# Reviewing an antibody Fv against bovine uteroglobin

This site on bovine uteroglobin posed a mixed chemical problem. Its helices presented methionine, leucine and tyrosine side chains beside acids and amides, so a binder had to cover greasy surface while accommodating polar neighbours.

Target sequence: EVCPSLLYVLGNLIAGTPSSFEATLEPFSPDEDMKEATSQLKTLVDTLSPKAKDSMLELMMKIIQSPECA

Starting Fv: VH: EVQLVQSGAEVKKPGSSVKVSCKASGGTSKFYLVSWVRQAPGQGLEWMGGILPRLGTANYAQKFQGRVTITADESTSTAYMELSSLRSEDTAVYYCAREDIFPGFDPVSWGQGTLVTVSS VL: NFMLTQPHSVSESPGKTVTISCTRSSGRIRSLFLYWYQQRPGSAPTTVIYRDDERPSGVPDRFSGSIDSSSNSASLTISGLKTEDEADYYCQSNDFNFRPMVFGGGTKLTVL

In silico complex, binder last:
């Protein structure tokens, strides 16, 4: 089973803004170390080319449609 | 905001086929699901199938497997549903529904509906 | 695999509050996002709640959604009822591998 909140977080990591990504984390009450780490990750992901981000999202769609995720 | 416009109402004879179109405007995501949902008179909503146009993969409800074909053309932002071997029980309003999956599960948009009447 | 069960009809007076339930038969209600649609007579459905409890732009804040894990159910609550709220309401759950959208049977809301 796939957690819908995790998929929502990951979609915003790749295709969202920094603020929309941070908002997806707030229900889970991240501590300061978690916030810093995820902010650094968002910065790195935002340096990826549009083609790379699209490819990641396509792969994610294939994964969630896969029988392995049923 | 995504808007969906469907093709017009159809009157069909039993045994024939119908193809309904659903054209999207205003959408910016490449990563969306289009579903086809029908509603017979006085009845609830019934999912028929759906397609992920970016991947070109379609899934169908078991009840309609073999009679329904769902396709999409990304270049025109249009999805299609074709239902064959029509019977009077197929008289219904047919809706398309679209959900943009990324970045994060936007509200579902609904087309205006297409009435298909099957009569002899 | 699972069903979503809604009451067939509910009624309440203008200005009052109504709650429409949506109970999942197997598996956890929180394992998939829950949506609510409003359908007025002769019209297409429109989304009033998405992602369990969020309102699309333009939906009044008197519409709210909630999840109760203990009863394995979702609720649509409409406060300050107006006669224009008279409609059919459907819940629906989303499947991550794009298997069928599962709709509840619908609830007819009458505002008396």
């Amino acid at each position: 089973e796939v957690c819908p909140s995790l998929l929502y977080v990951l979609g915003n990591l790749i295709a969202g803004t920094p603020s929309s990504f941070e908002a997806t984390l707030e229900p889970f009450s991240p501590d300061e170390d978690m916030k810093e780490a995820t902010s650094q990750l968002k910065t790195l992901v935002d340096t990826l080319s549009p083609k790379a981000k699209d490819s990641m999202l396509e792969l994610m769609m294939k994964i969630i449609q896969s029988p392995e995720c049923a | 905001e995504v808007q969906l416009v469907q093709s017009g109402a159809e009157v069909k004879k039993p045994g024939s086929s119908v193809k309904v179109s659903c054209k999207a405007s205003g959408g910016t995501s490449k990563f969306y699901l289009v579903s086809w949902v029908r509603q017979a008179p006085g009845q609830g909503l019934e999912w028929m199938g759906g397609i992920l146009p970016r991947l070109g993969t379609a899934n169908y409800a078991q009840k309609f497997q073999g009679r329904v074909t769902i396709t999409a053309d990304e270049s025109t932002s249009t999805a299609y549903m074709e239902l064959s071997s029509l019977r009077s029980e197929d008289t219904a309003v047919y809706y398309c529904a679209r959900e943009d999956i990324f970045p994060g599960f936007d509200p579902v948009s609904w087309g205006q509906g297409t009435l298909v009447t099957v009569s002899s | 695999n699972f069903m979503l069960t809604q009451p067939h009809s509910v009624s309440e007076s203008p200005g009052k509050t109504v709650t429409i339930s949506c109970t999942r038969s197997s598996g956890r209600i929180r394992s998939l996002f829950l949506y609510w649609y409003q359908q007025r007579p002769g019209s297409a459905p429109t989304t009033v709640i998405y992602r369990d409890d969020e309102r699309p732009s333009g939906v009044p804040d008197r519409f709210s959604g909630s999840i109760d894990s203990s009863s394995n159910s979702a609720s649509l609550t409409i406060s300050g009822l107006k006669t224009e709220d008279e409609a059919d309401y459907y819940c629906q759950s989303n499947d991550f591998n794009f298997r069928p959208m599962v709709f509840g049977g619908g609830t007819k809301l009458t505002v008396l």

All structures and binding outcomes here came from computational prediction, not measurement. H: and L: mark the binder's heavy and light chains, numbered sequentially; unprefixed residues belong to the target.

Initially, H:Phe31, H:Leu52, H:Leu55 and H:Phe102 surrounded Met61, while H:Phe105, L:Phe33 and L:Arg51 met Tyr8. H:Lys30 and H:Arg54 formed salt bridges with Asp54 and Glu58, respectively. Each round was compared with the parent sequence, the best design so far.

## Round 1: L:Asn97Gly

With L:Asn97Gly, the binder was predicted to bind slightly more strongly, and it became the parent sequence. The CDR-L3 asparagine had rested against Ala70; glycine only grazed Gln65, while L:Ser31 gained a hydrogen bond to Glu1. Glycine's flexibility may have helped the loop settle.

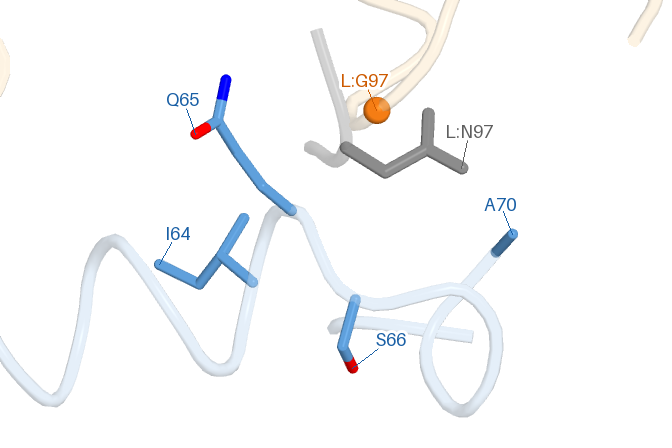
L:Asn97Gly near Gln65 and Ala70, with the old side chain gray, the new orange and target residues blue. In every panel, a dashed line is a polar contact in that particular model; a bond that most other predictions lack is treated as absent in the text.

## Round 2: L:Phe96Ser

For L:Phe96Ser, the prediction was essentially unchanged binding, so the parent sequence stayed. Packing at this position moved from Ile64 to Ala70. L:Arg99 gained a hydrogen bond to the Gln65 backbone, perhaps offsetting the lost ring.

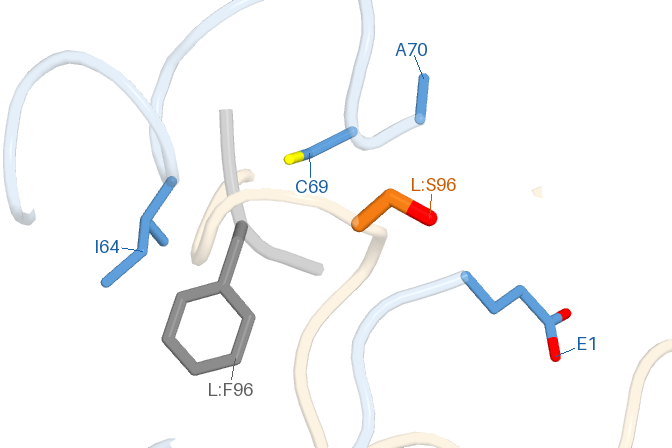
L:Phe96Ser near Ile64 and Ala70.

## Round 3: H:Phe102Val, H:Pro103His, L:Leu32Gln

With H:Phe102Val, H:Pro103His and L:Leu32Gln present, the modelled hold loosened. No reliable pose emerged. In CDR-H3, H:Phe102 had covered Gly11, Leu57, Met60 and Met61, and H:Pro103 had met Asn12 and Ala15. Valine may have been too short to span that patch, though its effect was not isolated.

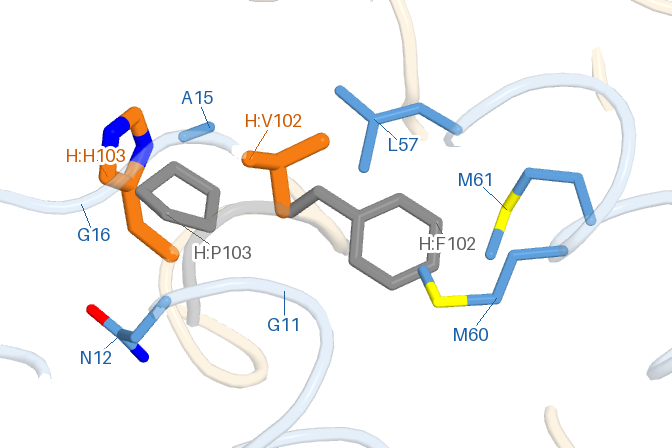
H:Phe102Val and H:Pro103His near Gly11, Asn12 and Met61.

## Round 4: H:Phe31Val, H:Phe105Met, L:Arg51Ser

Making H:Phe31Val, H:Phe105Met and L:Arg51Ser sent predicted binding sharply down. The binder could not be placed confidently. H:Phe31 had lain across Asp54, Leu57, Glu58 and Met61, and the other two had engaged Tyr8, so both patches plausibly suffered at once.

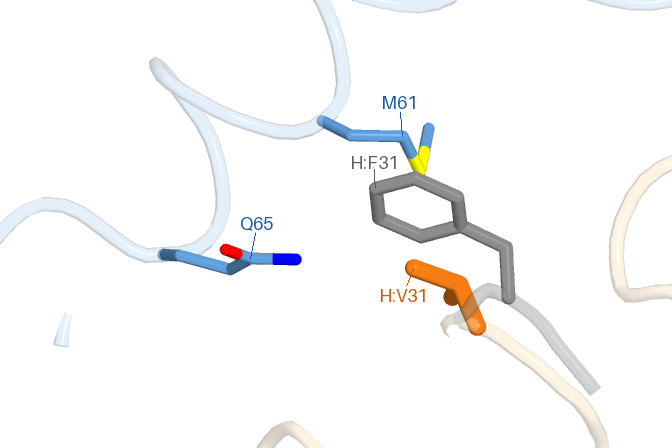
H:Phe31Val near Met61 and Gln65, with the old binder overlaid on the new pose.

## Round 5: L:Ser31Ile

The L:Ser31Ile variant was predicted to bind about as strongly as the parent sequence and was not kept. Isoleucine merely brushed Glu1 and Pro4, giving up serine's hydrogen bond to Glu1, which therefore seemed dispensable.

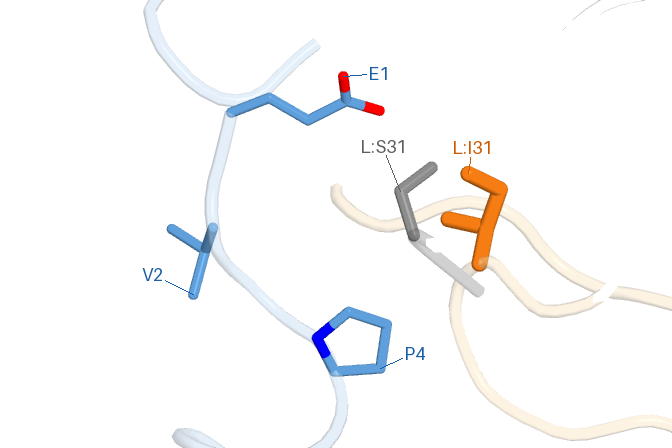
L:Ser31Ile near Glu1 and Pro4.

## Round 6: H:Arg54Lys, H:Pro103Leu, L:Arg51Phe

For H:Arg54Lys, H:Pro103Leu and L:Arg51Phe, the forecast was worse binding. The original residues had supplied, respectively, the Glu58 salt bridge, a backbone hydrogen bond with Asn12 and a hydrogen bond to Tyr8. Phenylalanine's side chain could not supply that last bond, but without a dependable pose the cause remained open.

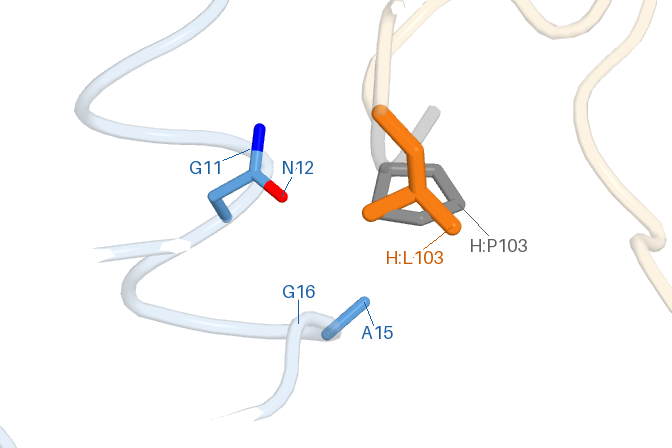
H:Pro103Leu near Asn12 and Ala15.

## Round 7: H:Phe31His, H:Leu52Gln, L:Gly97Tyr

Once H:Phe31His, H:Leu52Gln and L:Gly97Tyr were in place, the computed grip weakened. Histidine lost Asp54 and Met61, and glutamine scarcely reached Met61 and Gln65. Tyrosine added packing against Val2, Leu7 and Ile64, perhaps too little to compensate for more polar residues around Met61.

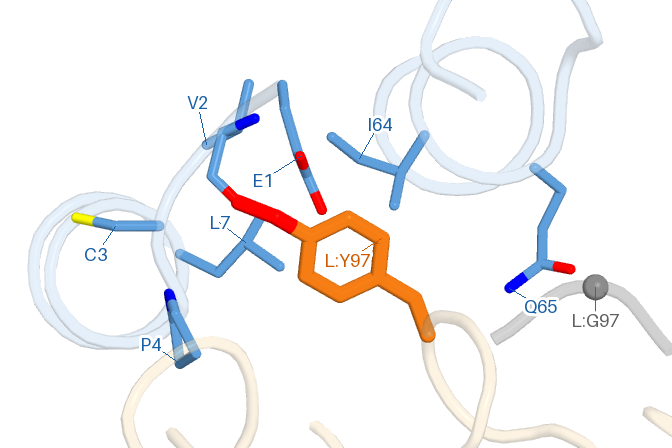
L:Gly97Tyr near Val2, Leu7 and Ile64, with the old binder overlaid on the new pose.

## Round 8: H:Phe105Tyr, L:Asp52Tyr, L:Gly97Asn

Introducing H:Phe105Tyr, L:Asp52Tyr and L:Gly97Asn lowered predicted binding. Of the replaced residues, only H:Phe105 had packed steadily, against Leu7 and Tyr8. Undoing the earlier glycine change may have contributed, but the new pose was too uncertain to tell.

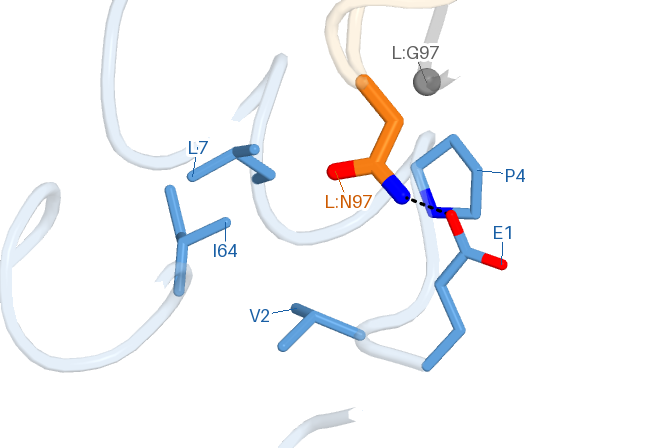
L:Gly97Asn near Val2 and Ile64, with the old binder overlaid on the new pose.

## Round 9: H:Pro103Ile

The H:Pro103Ile variant was predicted to bind more weakly than the parent sequence. Isoleucine retained Ala15 but lost the packing and backbone hydrogen bond with Asn12; the H:Lys30 salt bridge also disappeared. Proline's ring probably held CDR-H3 in a shape suited to this helix.

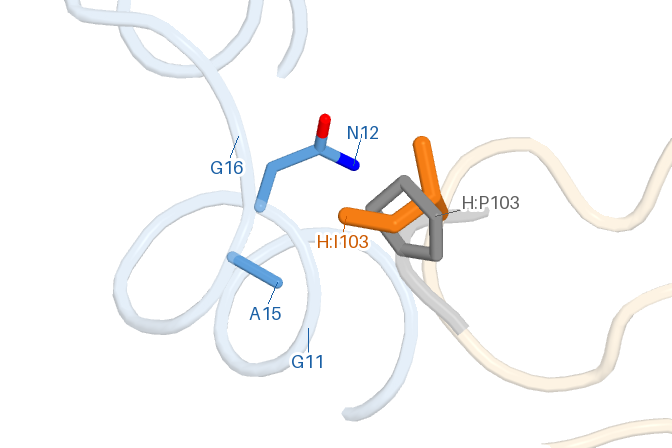
H:Pro103Ile near Asn12 and Ala15.

## Round 10: H:Phe102Tyr, H:Pro103Tyr, L:Arg28Gln

For H:Phe102Tyr, H:Pro103Tyr and L:Arg28Gln, the computed verdict was worse binding. H:Tyr102 preserved the packing and added hydrogen bonds to the Leu57 and Met61 backbone. H:Tyr103 reached Leu57 but stopped packing against Asn12, and L:Gln28 remained out of steady contact. Losing proline was again a plausible cause.

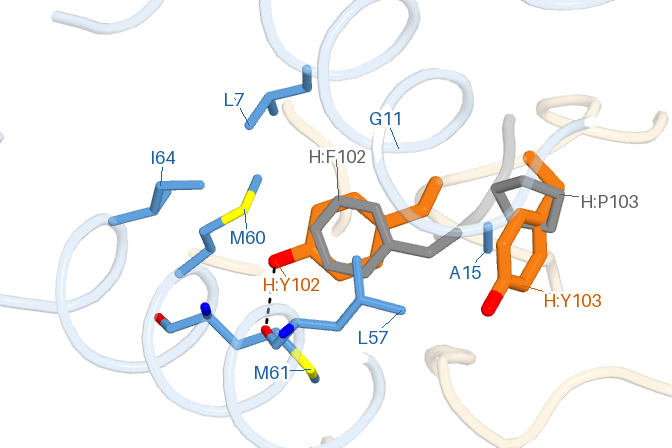
H:Phe102Tyr and H:Pro103Tyr near Ala15, Leu57 and Met61.

## Round 11: H:Phe105Tyr

With H:Phe105Tyr alone, the modelled hold stayed about level, and the change was not kept. The ring retained Leu7 and Tyr8 and added Pro4. Its hydroxyl appeared tolerated, suggesting that this change alone did not explain round 8.

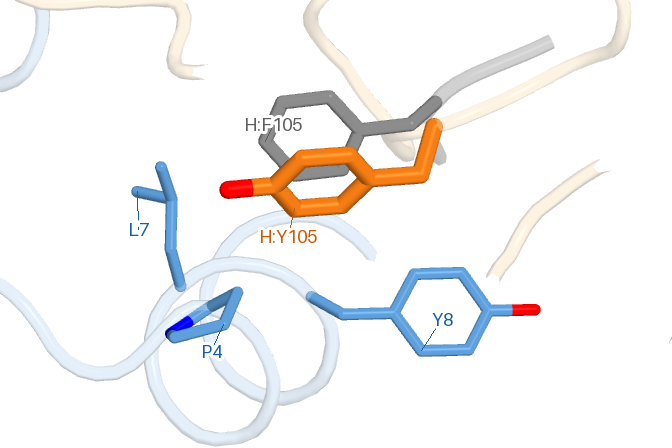
H:Phe105Tyr near Pro4, Leu7 and Tyr8.

## Round 12: H:Thr57Leu, H:Phe105Met, L:Gly97Gln

Making H:Thr57Leu, H:Phe105Met and L:Gly97Gln left predicted binding roughly where it was, and the parent sequence stood. Leucine replaced a hydrogen bond to Gln65 with packing, and methionine kept Leu7 but lost Tyr8. Glutamine's new hydrogen bonds to the Ile64 and Ser66 backbone may have compensated.

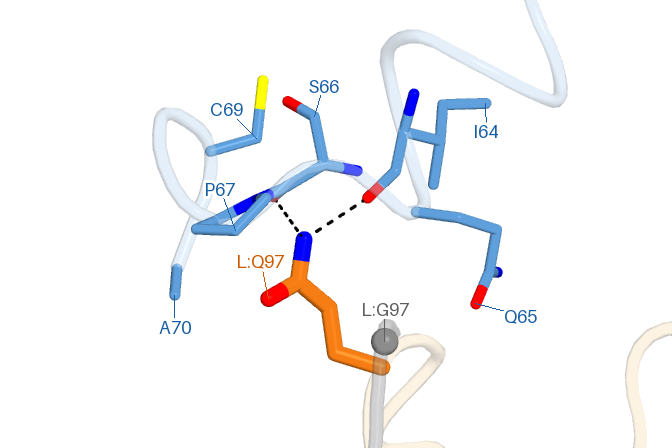
L:Gly97Gln near Ile64, Ser66 and Ala70.

## Round 13: L:Gly27Tyr, L:Leu32Asp, L:Arg51Val

The variant carrying L:Gly27Tyr, L:Leu32Asp and L:Arg51Val was predicted to bind more weakly. It yielded no trustworthy pose. Only L:Arg51 had made substantial contact, packing against and hydrogen bonding to Tyr8, so short, nonpolar valine was a reasonable suspect.

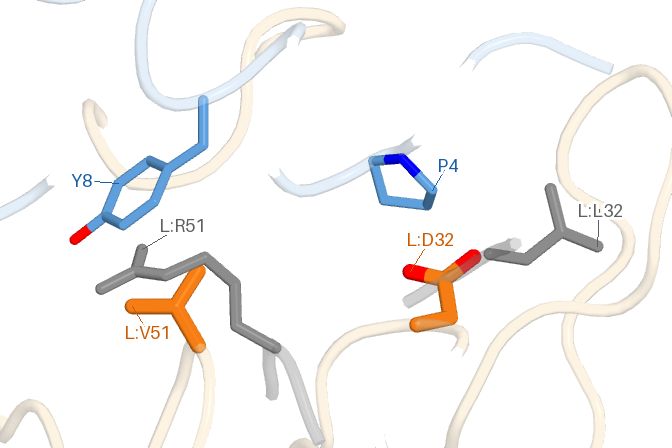
L:Arg51Val and L:Leu32Asp near Pro4 and Tyr8.

## Round 14: L:Leu32Gly, L:Asp53Asn, L:Phe98Leu

For L:Leu32Gly, L:Asp53Asn and L:Phe98Leu, the prediction was better binding, and all three entered the parent sequence. L:Leu98 settled against Ile64, whereas the parent's phenylalanine had lacked steady contact. L:Gly32 only skimmed Pro4, as leucine had, and L:Asn53 removed a negative charge without engaging the target. A better fit at Ile64 was plausible but not isolated.

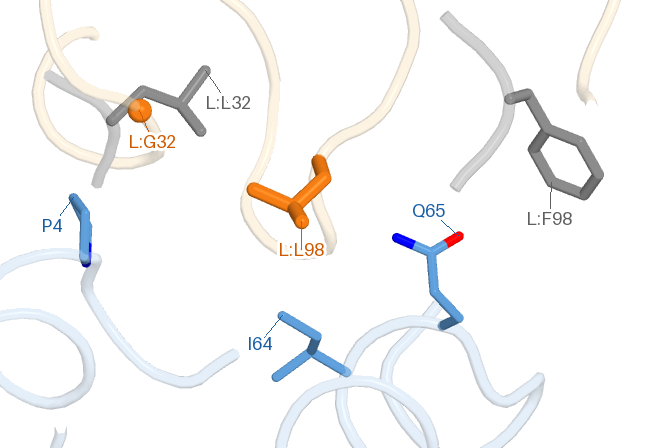
L:Phe98Leu and L:Leu32Gly near Pro4 and Ile64, with the old binder overlaid on the new pose.

## Round 15: L:Asp52Tyr, L:Glu54Gln, L:Arg99Lys

With L:Asp52Tyr, L:Glu54Gln and L:Arg99Lys present, the expected hold was about the same, and the set was not adopted. Lysine packed against Ala70, which arginine had only grazed, and hydrogen bonded to the Cys69 backbone. Tyrosine brushed Pro4, and glutamine made no steady contact. These peripheral gains apparently added little overall.

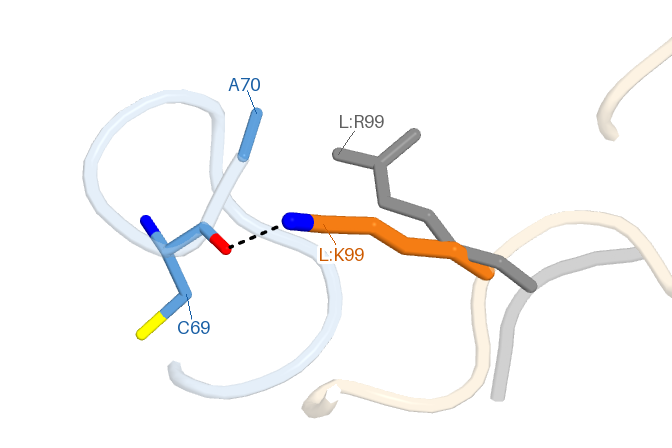
L:Arg99Lys near Cys69 and Ala70.

## Round 16: L:Glu54Gln, L:Arg99Lys, L:Pro100Ile

Combining L:Glu54Gln, L:Arg99Lys and L:Pro100Ile raised predicted binding, giving a new parent sequence. Lysine now lay against Gln65 and hydrogen bonded to the Ser66 backbone, while H:Ile101 gained Met61. Neither L:Gln54 nor L:Ile100 made steady contact. Replacing proline may have repositioned CDR-L3, although this variant also differed from round 15 in retaining L:Asp52.

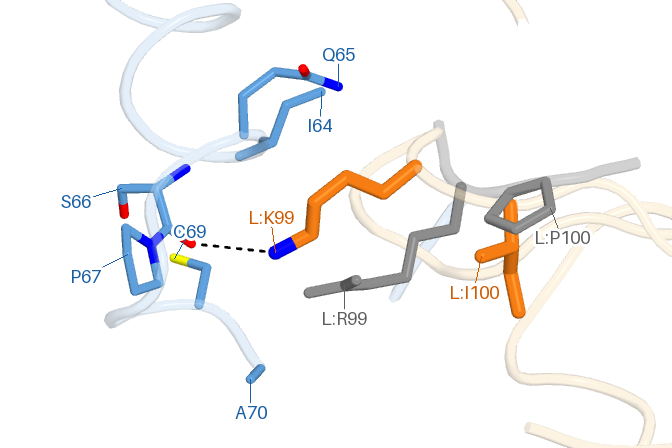
L:Arg99Lys and L:Pro100Ile near Gln65 and Ser66.

## Round 17: L:Ser31Tyr, L:Gly32Val, L:Arg51Ile

The binder with L:Ser31Tyr, L:Gly32Val and L:Arg51Ile was predicted to bind more weakly than the parent sequence. Tyrosine gained packing against Glu1, and valine, like glycine, hardly reached Pro4. Isoleucine still met Tyr8 but lacked arginine's hydrogen bond, suggesting that packing alone was insufficient there.

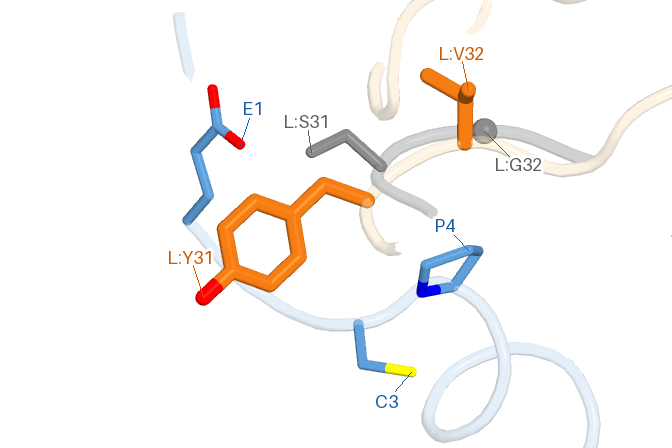
L:Ser31Tyr and L:Gly32Val near Glu1 and Pro4.

## Round 18: L:Gly32Glu

For L:Gly32Glu, the forecast was little difference in binding, so glycine stayed. Both residues only grazed Pro4. H:Pro103 lost its backbone-to-backbone bond with Asn12, and H:Phe105 traded Leu7 and Tyr8 for Ser20; the contacts did not explain why this cost so little.

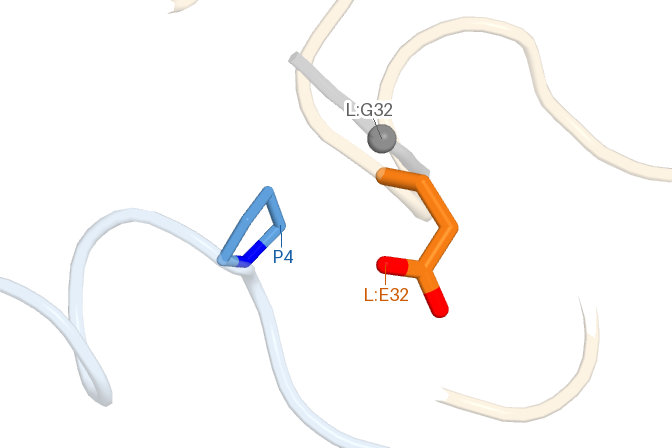
L:Gly32Glu near Pro4.

## Round 19: H:Phe31Met, H:Leu55Asn, L:Lys99Gln

With H:Phe31Met, H:Leu55Asn and L:Lys99Gln in place, the modelled hold loosened. The binder adopted a different pose: methionine kept Met61 but otherwise met Val2, Leu7 and Ile64, asparagine left the Met61 helix for Glu1 and Val2, and glutamine moved to Pro4. The replaced residues had probably helped set the orientation.

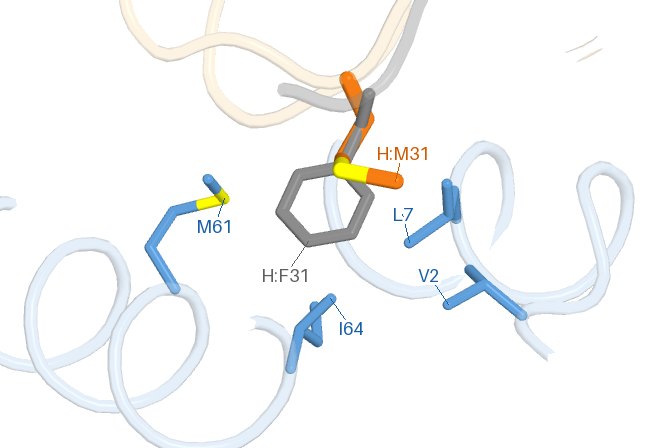
H:Phe31Met near Val2, Leu7 and Met61, with the old binder overlaid on the new pose.

## The resulting design

The best design came from round 16: VH: EVQLVQSGAEVKKPGSSVKVSCKASGGTSKFYLVSWVRQAPGQGLEWMGGILPRLGTANYAQKFQGRVTITADESTSTAYMELSSLRSEDTAVYYCAREDIFPGFDPVSWGQGTLVTVSS VL: NFMLTQPHSVSESPGKTVTISCTRSSGRIRSGFLYWYQQRPGSAPTTVIYRDNQRPSGVPDRFSGSIDSSSNSASLTISGLKTEDEADYYCQSNDFGLKIMVFGGGTKLTVL

It carried L:Leu32Gly, L:Asp53Asn, L:Glu54Gln, L:Asn97Gly, L:Phe98Leu, L:Arg99Lys and L:Pro100Ile, with the heavy chain unchanged. Its predicted binding was far better than the starting design's, and its interface was modelled with moderate confidence.

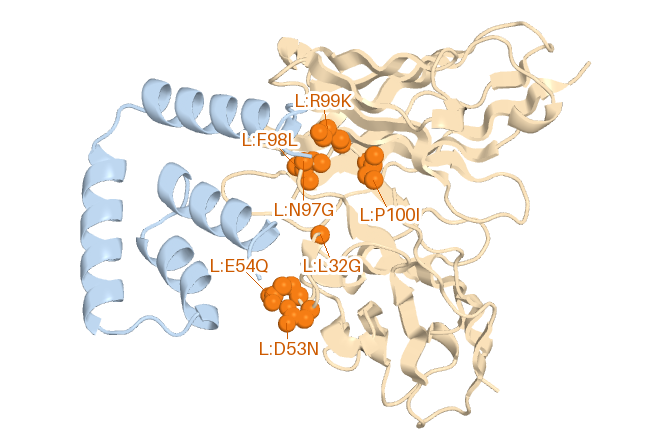
The whole final complex, with the target pale blue, the binder pale orange and side chains differing from the start as orange spheres.

## What this target wants from a binder

The predictions favored a hydrophobic core around Leu57 and Met61, built from aromatic H:Phe31 and H:Phe102 and aliphatic H:Leu52 and H:Leu55, with rigid H:Pro103 at Asn12. Polar partners bordered it: H:Lys30 and H:Arg54 for the acids, H:Thr57 and H:Asn59 for Gln65, and L:Arg51 for Tyr8. H:Phe105 was more permissive, accepting tyrosine and, in one combination, methionine.

Every predicted gain included a CDR-L3 change. The favored loop placed flexible L:Gly97, aliphatic L:Leu98 and the hydrogen bond donor L:Lys99 along Ile64 to Ser66, followed by L:Ile100.

The predictions argued against replacing H:Pro103 or L:Arg51, and against smaller or more polar residues around Met61. Only the proline warning rested on a single change; the others were inferred from combinations. Extra contacts with the target's chain ends did not reliably improve predicted binding.